Biochemist: How does a small helical protein grip a patch where exposed aromatic and aliphatic side chains lie among charged ones? That is the problem posed by MlaB, the anti-anti-sigma factor of the ABC phospholipid uptake system in Shewanellaceae.

The target sequence: MASFNEHANQCNLSGRLSATEVKSLWSQRTQILSSDIQQLNLSRLEFADSAGVAFLLELLAIQRTLNPNFKLVAPAAQLEKLIALYDLEKFFESKGDA

The starting binder, 86 residues long: NEEEEEEEEMSEEEREEKLREYKREKRDLKEDIELMAEDFEKAKRRLGGKNPEELERAEENFLKSVSILESMIRAIERKIEELESS

The predicted pose of the binder on its target:
Amino acid sequence: MASFNEHANQCNLSGRLSATEVKSLWSQRTQILSSDIQQLNLSRLEFADSAGVAFLLELLAIQRTLNPNFKLVAPAAQLEKLIALYDLEKFFESKGDA
Amino acid sequence: NEEEEEEEEMSEEEREEKLREYKREKRDLKEDIELMAEDFEKAKRRLGGKNPEELERAEENFLKSVSILESMIRAIERKIEELESS
């Protein structure tokens, strides 16, 4: 199960983001993040699969139409392996780079 | 601490499990592309001949997203091919 917790202009994503969660979240994808959110913090996301990574990139694209500087930040170790597998590092920031 | 890593032999069971995982992941990515395509088809019907600039932008965004997912699928296919040829 994936949990989105917003505080000020940041959102923390925790739990799991797999194909299962993506299927349940897809229809709401434009409404998951409030329009003023500037960062989605991934340090507490314990597990993602390839569908989960694809979903994060879709959220990035959607949110950047509202906030051009929106960032996906601080991927945890398990997610970093997928990012490296797919050569997607350019879409993610370490926590200190924000 | 740079390392050159060579492929390690894995058991037949480990190889089969990784193959099942990669094939499942590939299927899930294809399903994501189908969801994106369905949404784009709905946008085409809503925007029709009413606003060609919005439709063009929607198409561009759809194609960019699909292109990324297709590159992820190609990466998985290379991993599957490596495992099946070992």
């Amino acid at each position: 199960m994936a949990s989105f917790n917003e505080h000020a202009n940041q959102c923390n994503l925790s739990g799991r983001l797999s194909a299962t969660e993506v299927k349940s979240l897809w229809s709401q994808r434009t409404q998951i993040l409030s329009s003023d959110i500037q960062q989605l913090n991934l340090s507490r996301l314990e597990f993602a699969d390839s569908a989960g990574v694809a979903f994060l990139l879709e959220l990035l694209a959607i949110q950047r139409t509202l906030n051009p500087n929106f960032k996906l930040v601080a991927p945890a170790a398990q997610l970093e392996k997928l990012i490296a597998l797919y050569d997607l590092e350019k879409f993610f920031e370490s926590k200190g780079d924000a | 601490n740079e390392e050159e890593e060579e492929e390690e032999e894995m058991s037949e069971e480990e190889r089969e499990e990784k193959l099942r995982e990669y094939k499942r992941e590939k299927r899930d990515l294809k399903e994501d592309i189908e969801l994106m395509a369905e949404d784009f088809e709905k946008a085409k019907r809503r925007l029709g001949g009413k606003n060609p600039e919005e439709l063009e932008r929607a198409e561009e965004n759809f194609l960019k997203s699909v292109s990324i997912l297709e590159s992820m699928i190609r990466a998985i296919e290379r991993k599957i091919e490596e495992l099946e040829s070992s």

Structural biologist: The structures and outcomes here all come from computation, with no assay behind them. The binder's first helix runs past the target's S50, K23, W26 and R29, while its second covers A54, L85, Y86 and F91. Each trial modifies the incumbent, the best design so far.

Biochemist: True or false: M36V, in the first helix, changes predicted binding very little.

Structural biologist: False; predicted binding deteriorates. Methionine reaches the target's W26 and E58, whereas valine touches only W26. A few contacts form elsewhere, but the binder's D28 leaves the target's A19. The shorter, branched side chain may fit this version of the interface less well.

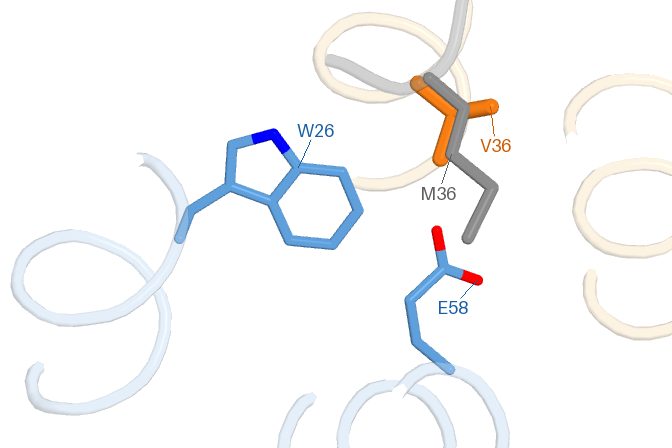
M36V beside the target's W26 and E58, with the old side chain gray, the new one orange and target residues blue. Here and below, any dashes link polar atoms that lie close in one sampled model; only those that persist from model to model count as bonds in the text.

Biochemist: True or false: with E25Q/A75G, the binder is no longer expected to bind as well as the starting design.

Structural biologist: True, by a wide margin. The binder's E25 hydrogen-bonds to the target's S50, including its backbone, and A75 in the second helix rests on the target's Y86. The variant has no reliable placement. Either the lost charge or the helix-loosening glycine could be responsible.

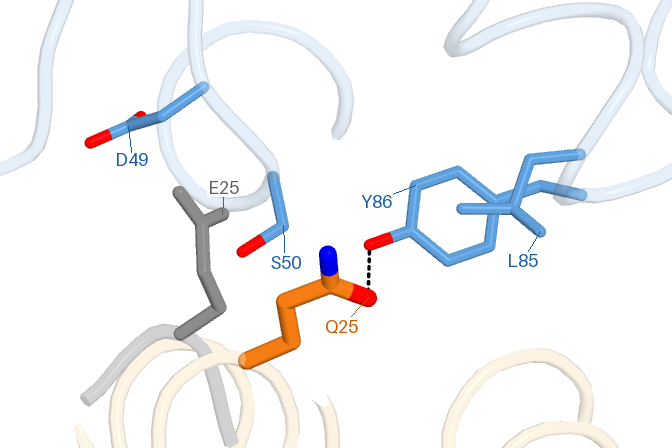
E25Q with the target's D49, S50, L85 and Y86.

Biochemist: Would L19I hurt how the binder sticks?

Structural biologist: No, it is predicted to help. Neither leucine nor isoleucine at this first-helix position touches the target consistently, so contacts don't explain the gain. The L19I variant becomes the incumbent.

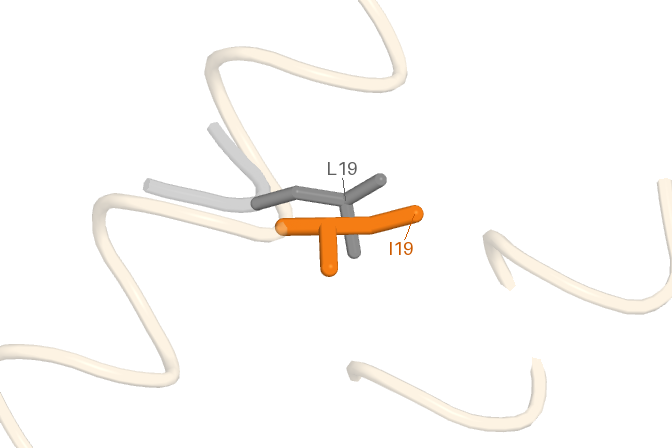
L19I, with no target residue near enough to draw.

Biochemist: Were the binder to carry D28V/I68Y, how would it fare?

Structural biologist: Likely far worse than the incumbent. The binder's D28 lies against the target's A19, near D49, while I68 in the second helix grazes the target's L57, L88 and F91. No convincing complex emerges afterward. Tyrosine might crowd that nonpolar patch, but its effect can't be separated from valine's.

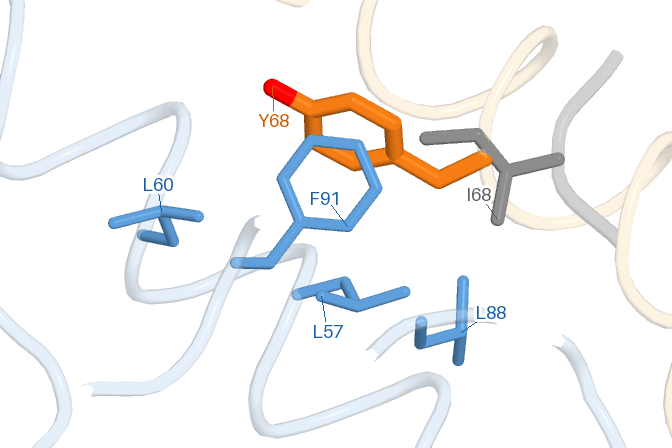
I68Y among the target's L57, L60, L88 and F91.

Biochemist: Is the L35F variant a stronger binder?

Structural biologist: No, it is predicted to be much weaker. Leucine sits on the target's W26, and phenylalanine adds K23. Farther along the first helix, however, E25 loses its packing and backbone hydrogen bond with the target's S50. The ring may shift the binder in this setting.

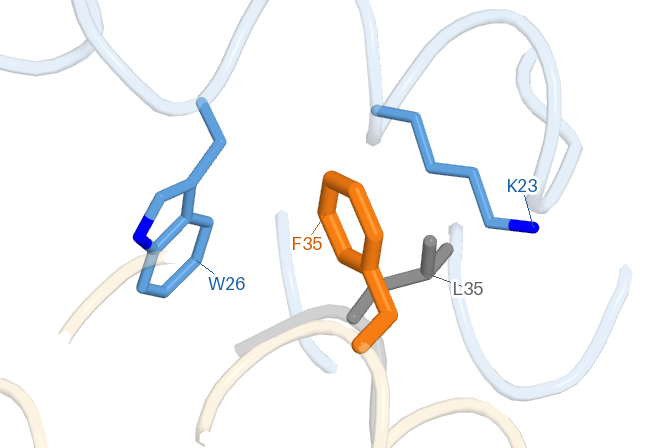
L35F near the target's K23 and W26, with the old binder laid onto the new pose.

Biochemist: True or false: M72L makes little difference.

Structural biologist: False; predicted binding falls sharply. From the second helix, M72 touches the target's S50, V53 and Y86, while the leucine variant finds no dependable position. Both residues are hydrophobic, so methionine's reach and flexibility probably matter.

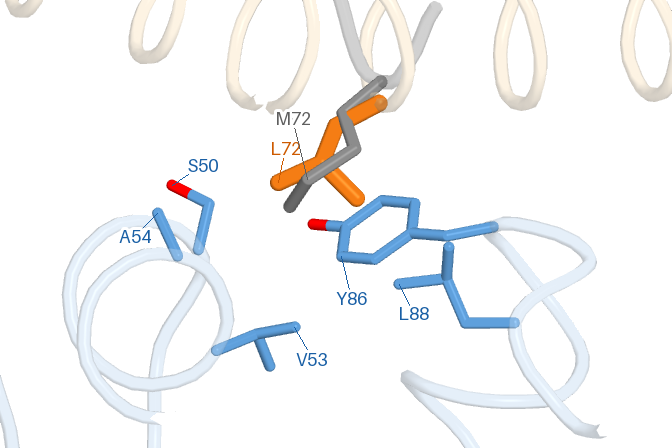
M72L amid the target's S50, V53, A54, Y86 and L88.

Biochemist: True or false: with D39E, the binder no longer matches the incumbent.

Structural biologist: True, it is modelled to bind far less well. The binder's D39 packs against and hydrogen-bonds to the target's W26, and forms a salt bridge with its R29. Glutamate only brushes them. The charge is unchanged, so the extra methylene presumably misplaces the carboxylate.

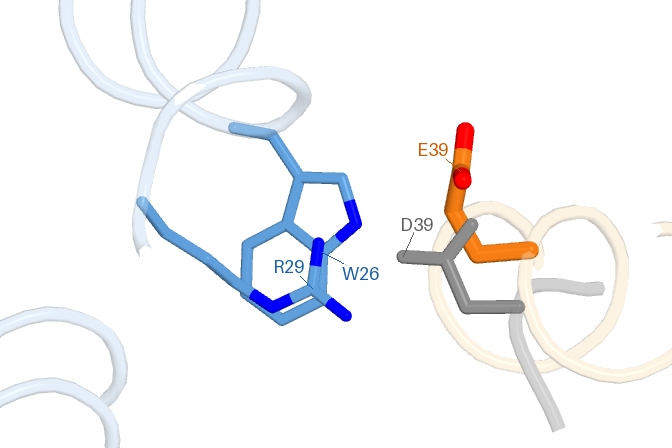
D39E with the target's W26 and R29.

Biochemist: Would D28A on its own hurt?

Structural biologist: Yes, it's predicted to hurt badly. Aspartate lies on the target's A19, close to the like-charged D49, and alanine keeps no lasting contact. Removing a possible repulsion apparently doesn't make up for what aspartate provides.

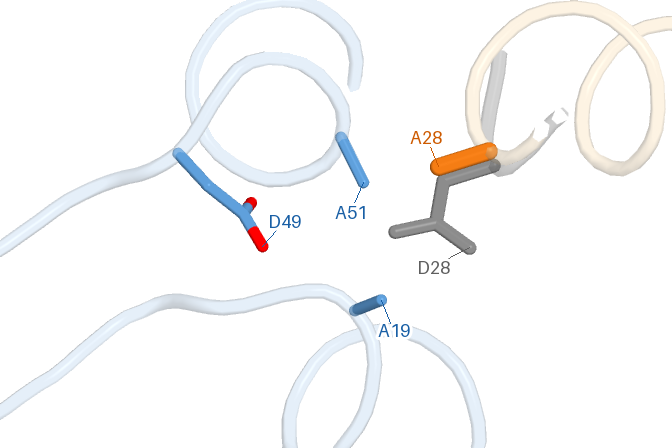
D28A near the target's A19, D49 and A51.

Biochemist: How would a binder with L29Y/I76W fare?

Structural biologist: Likely much worse. The binder's L29 rests on the target's S50, and I76 on its Y86. With an aromatic ring added to each helix, the binder's placement becomes uncertain. Crowding is plausible, though neither substitution can be singled out.

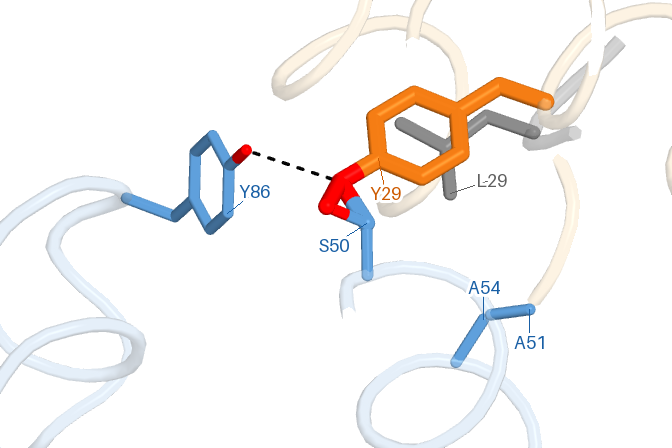
L29Y with the target's S50, A51, A54 and Y86.

Biochemist: Does E25R give a stronger binder?

Structural biologist: No, a far weaker one in the prediction. Glutamate sits near the target's D49, so arginine might seem complementary, yet no trustworthy complex forms. The carboxylate accepts hydrogen bonds from the target's S50, a role that arginine, a donor, is poorly suited to fill.

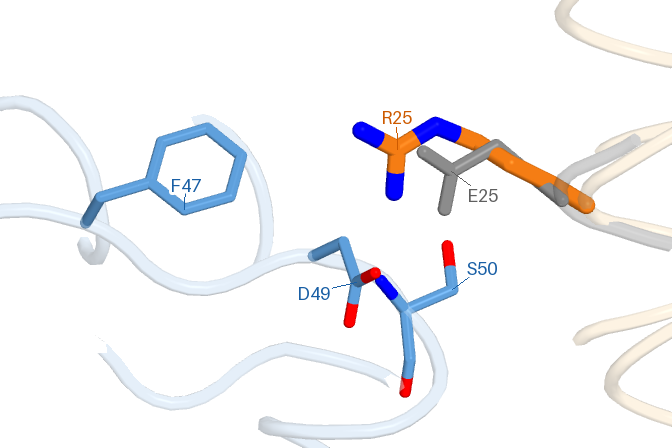
E25R by the target's F47, D49 and S50, with the variant laid onto the earlier design's pose.

Biochemist: True or false: E31R barely changes binding.

Structural biologist: False; computed binding drops steeply. The binder's E31 forms a salt bridge with the target's K23, and arginine puts a positive charge beside that lysine instead. The binder's L35 also comes off the target's W26. Repulsion is the likely cause.

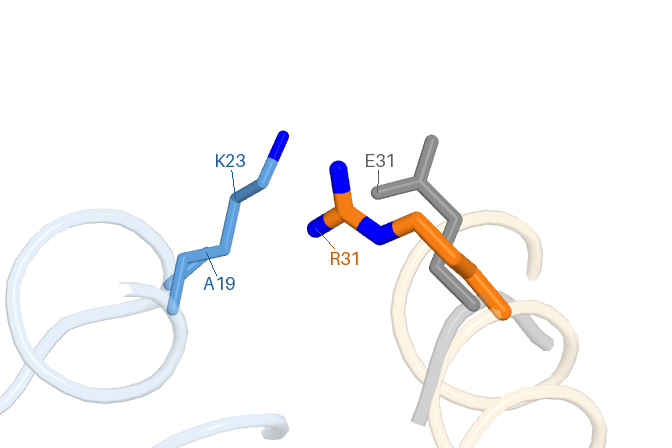
E31R beside the target's A19 and K23.

Biochemist: True or false: E25D/D32Q binds less well than the incumbent.

Structural biologist: False; it is predicted to bind better. D25 retains packing and a hydrogen bond with the target's S50, though not the backbone bond. Position 32 trades contact with the target's A51 for W26 and A54, which the longer, neutral glutamine may suit. Neither substitution earns the credit alone, and both join L19I in the new incumbent.

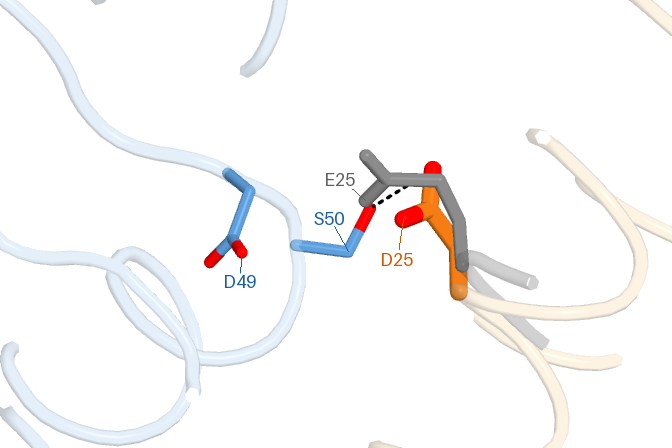
E25D with the target's D49 and S50.

Biochemist: Would D28E/I76V hurt?

Structural biologist: Yes, the predicted loss is large. E28 still touches the target's A19, and V76 its Y86, while positions 25 and 28 no longer sit close to the target's D49. These contacts offer no clear explanation, and either change in length could matter.

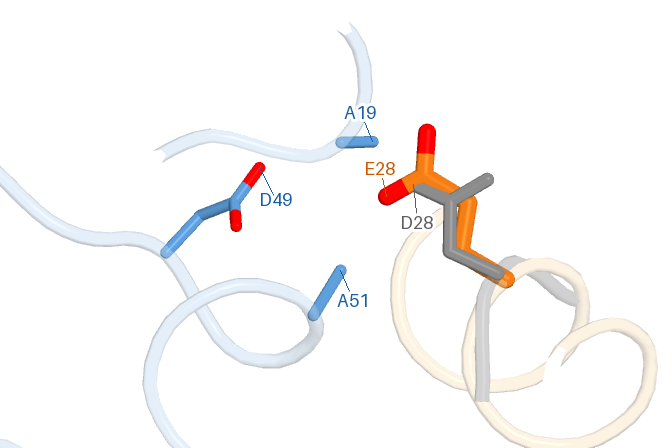
D28E near the target's A19, D49 and A51.

Biochemist: Were the binder to carry D28E/Q32H instead, how would it compare?

Structural biologist: Likely far below the incumbent. Histidine keeps glutamine's contacts with the target's W26 and A54 and adds F55. E28 loses the target's A19 but remains near D49. The longer acid may be at fault, although the ring can't be excluded.

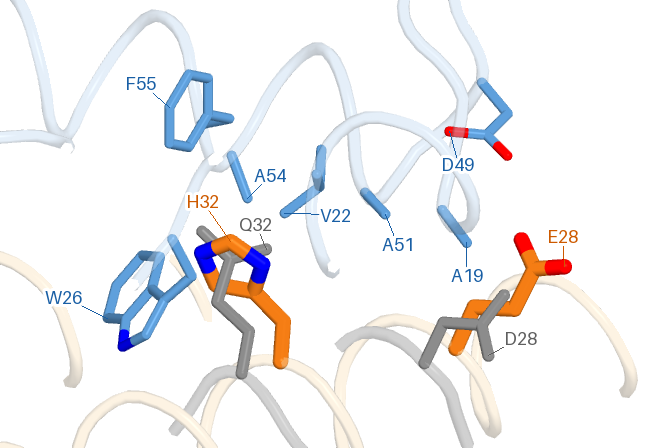
Q32H and D28E with the target's A19, V22, W26, D49, A51, A54 and F55.

Biochemist: Is the D28E/L35F variant stronger?

Structural biologist: No, it is expected to be much weaker. E28 again leaves the target's A19, F35 spans its K23 and W26, and the binder's Q32 slips off W26. Every D28E variant so far fares poorly, which casts suspicion on glutamate, but each carries a second substitution.

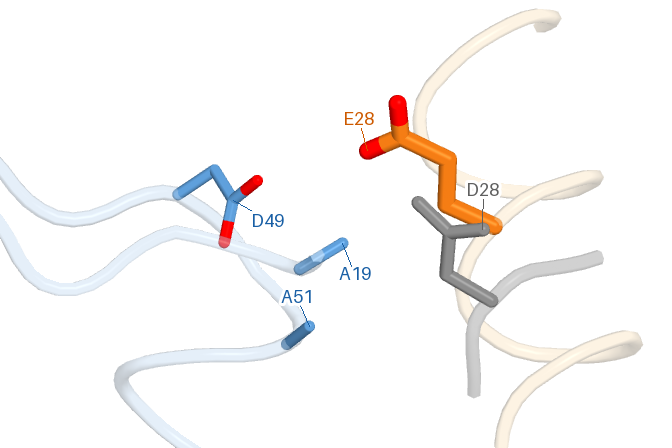
D28E alongside the target's A19, D49 and A51.

Biochemist: True or false: L35F/M36V changes binding very little.

Structural biologist: True, the prediction is about level, and the incumbent stays. Both positions still touch the target's W26, with F35 adding K23. On the second helix, M72 gains the target's S50, while I68 and L69 lose F91 and A54. Each substitution hurt alone in an earlier design. Perhaps valine makes room for the ring, but the background has changed too.

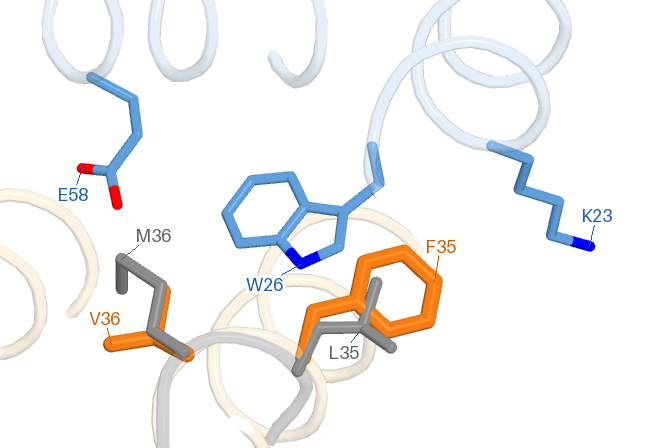
L35F and M36V with the target's K23, W26 and E58.

Biochemist: True or false: with L35I/R57S, the binder falls short of the incumbent.

Structural biologist: True, it is predicted to bind less well. Isoleucine still meets the target's W26, and the binder's position 57, in the second helix, has no regular target contact before or after. The binder's I68 loses the target's F91, while M72 gains S50. Altered packing or helix stability could contribute, but the cause is unresolved.

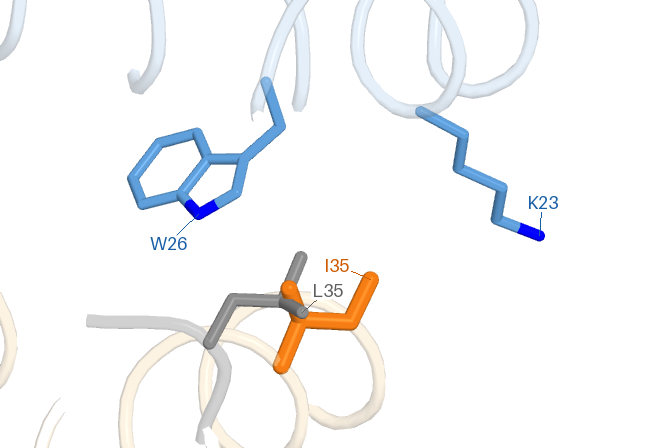
L35I by the target's K23 and W26.

Biochemist: Would D25H hurt?

Structural biologist: Yes, severely, according to the prediction. Histidine keeps packing and hydrogen bonding with the target's S50 and removes the like-charge pairing with D49, but the binder's Q32 loses the target's W26. Together with the glutamine and arginine variants, this suggests that position 25 prefers a carboxylate.

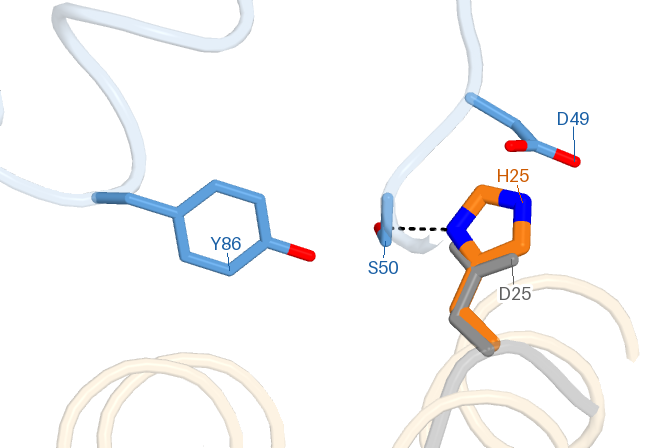
D25H with the target's D49, S50 and Y86.

Biochemist: Which design comes out best overall?

Structural biologist: The one carrying L19I/E25D/D32Q, with a confidently modelled interface and far better predicted binding than the start.

Its sequence: NEEEEEEEEMSEEEREEKIREYKRDKRDLKEQIELMAEDFEKAKRRLGGKNPEELERAEENFLKSVSILESMIRAIERKIEELESS

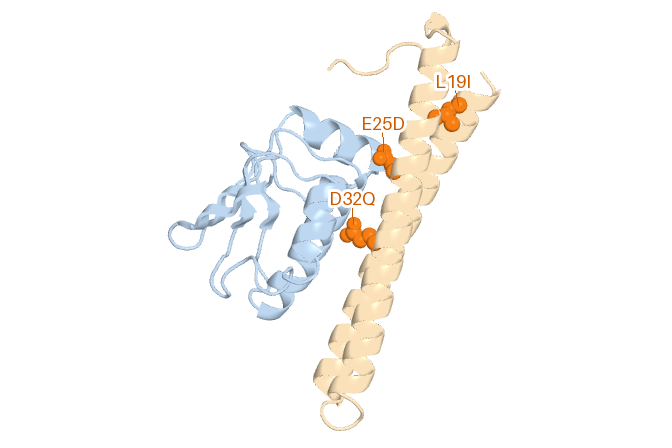
The final complex, with the target pale blue, the binder pale orange and side chains that differ from the start as orange spheres.

Biochemist: So what does this target want from a binder?

Structural biologist: Along the first helix, the predictions favor well-placed acids: one at 25 to hydrogen-bond with the target's S50, aspartate at 28 against A19, and aspartate at 39 for W26 and R29. The binder's L29 also rests on S50, while Q32, L35 and M36 gather around the target's W26. Isoleucine is favored at binder position 19, for reasons the contacts don't reveal.

On the second helix, they favor flexible methionine at 72, against the target's V53, A54, Y86 and L88. Around it, the best design keeps nonpolar I68 on the target's F91, L69 on A54, and A75 and I76 on Y86, with S65 hydrogen-bonding to E58 and K79 lying on L85.

The predictions argue against arginine at 25 or 31, histidine at 25, and shortening 28 to alanine, even though the target's D49 is nearby. Seemingly conservative changes such as D39E and M72L are costly too. Added aromatic rings bring no predicted gain in any variant tried, so fit appears to count for more than bulk.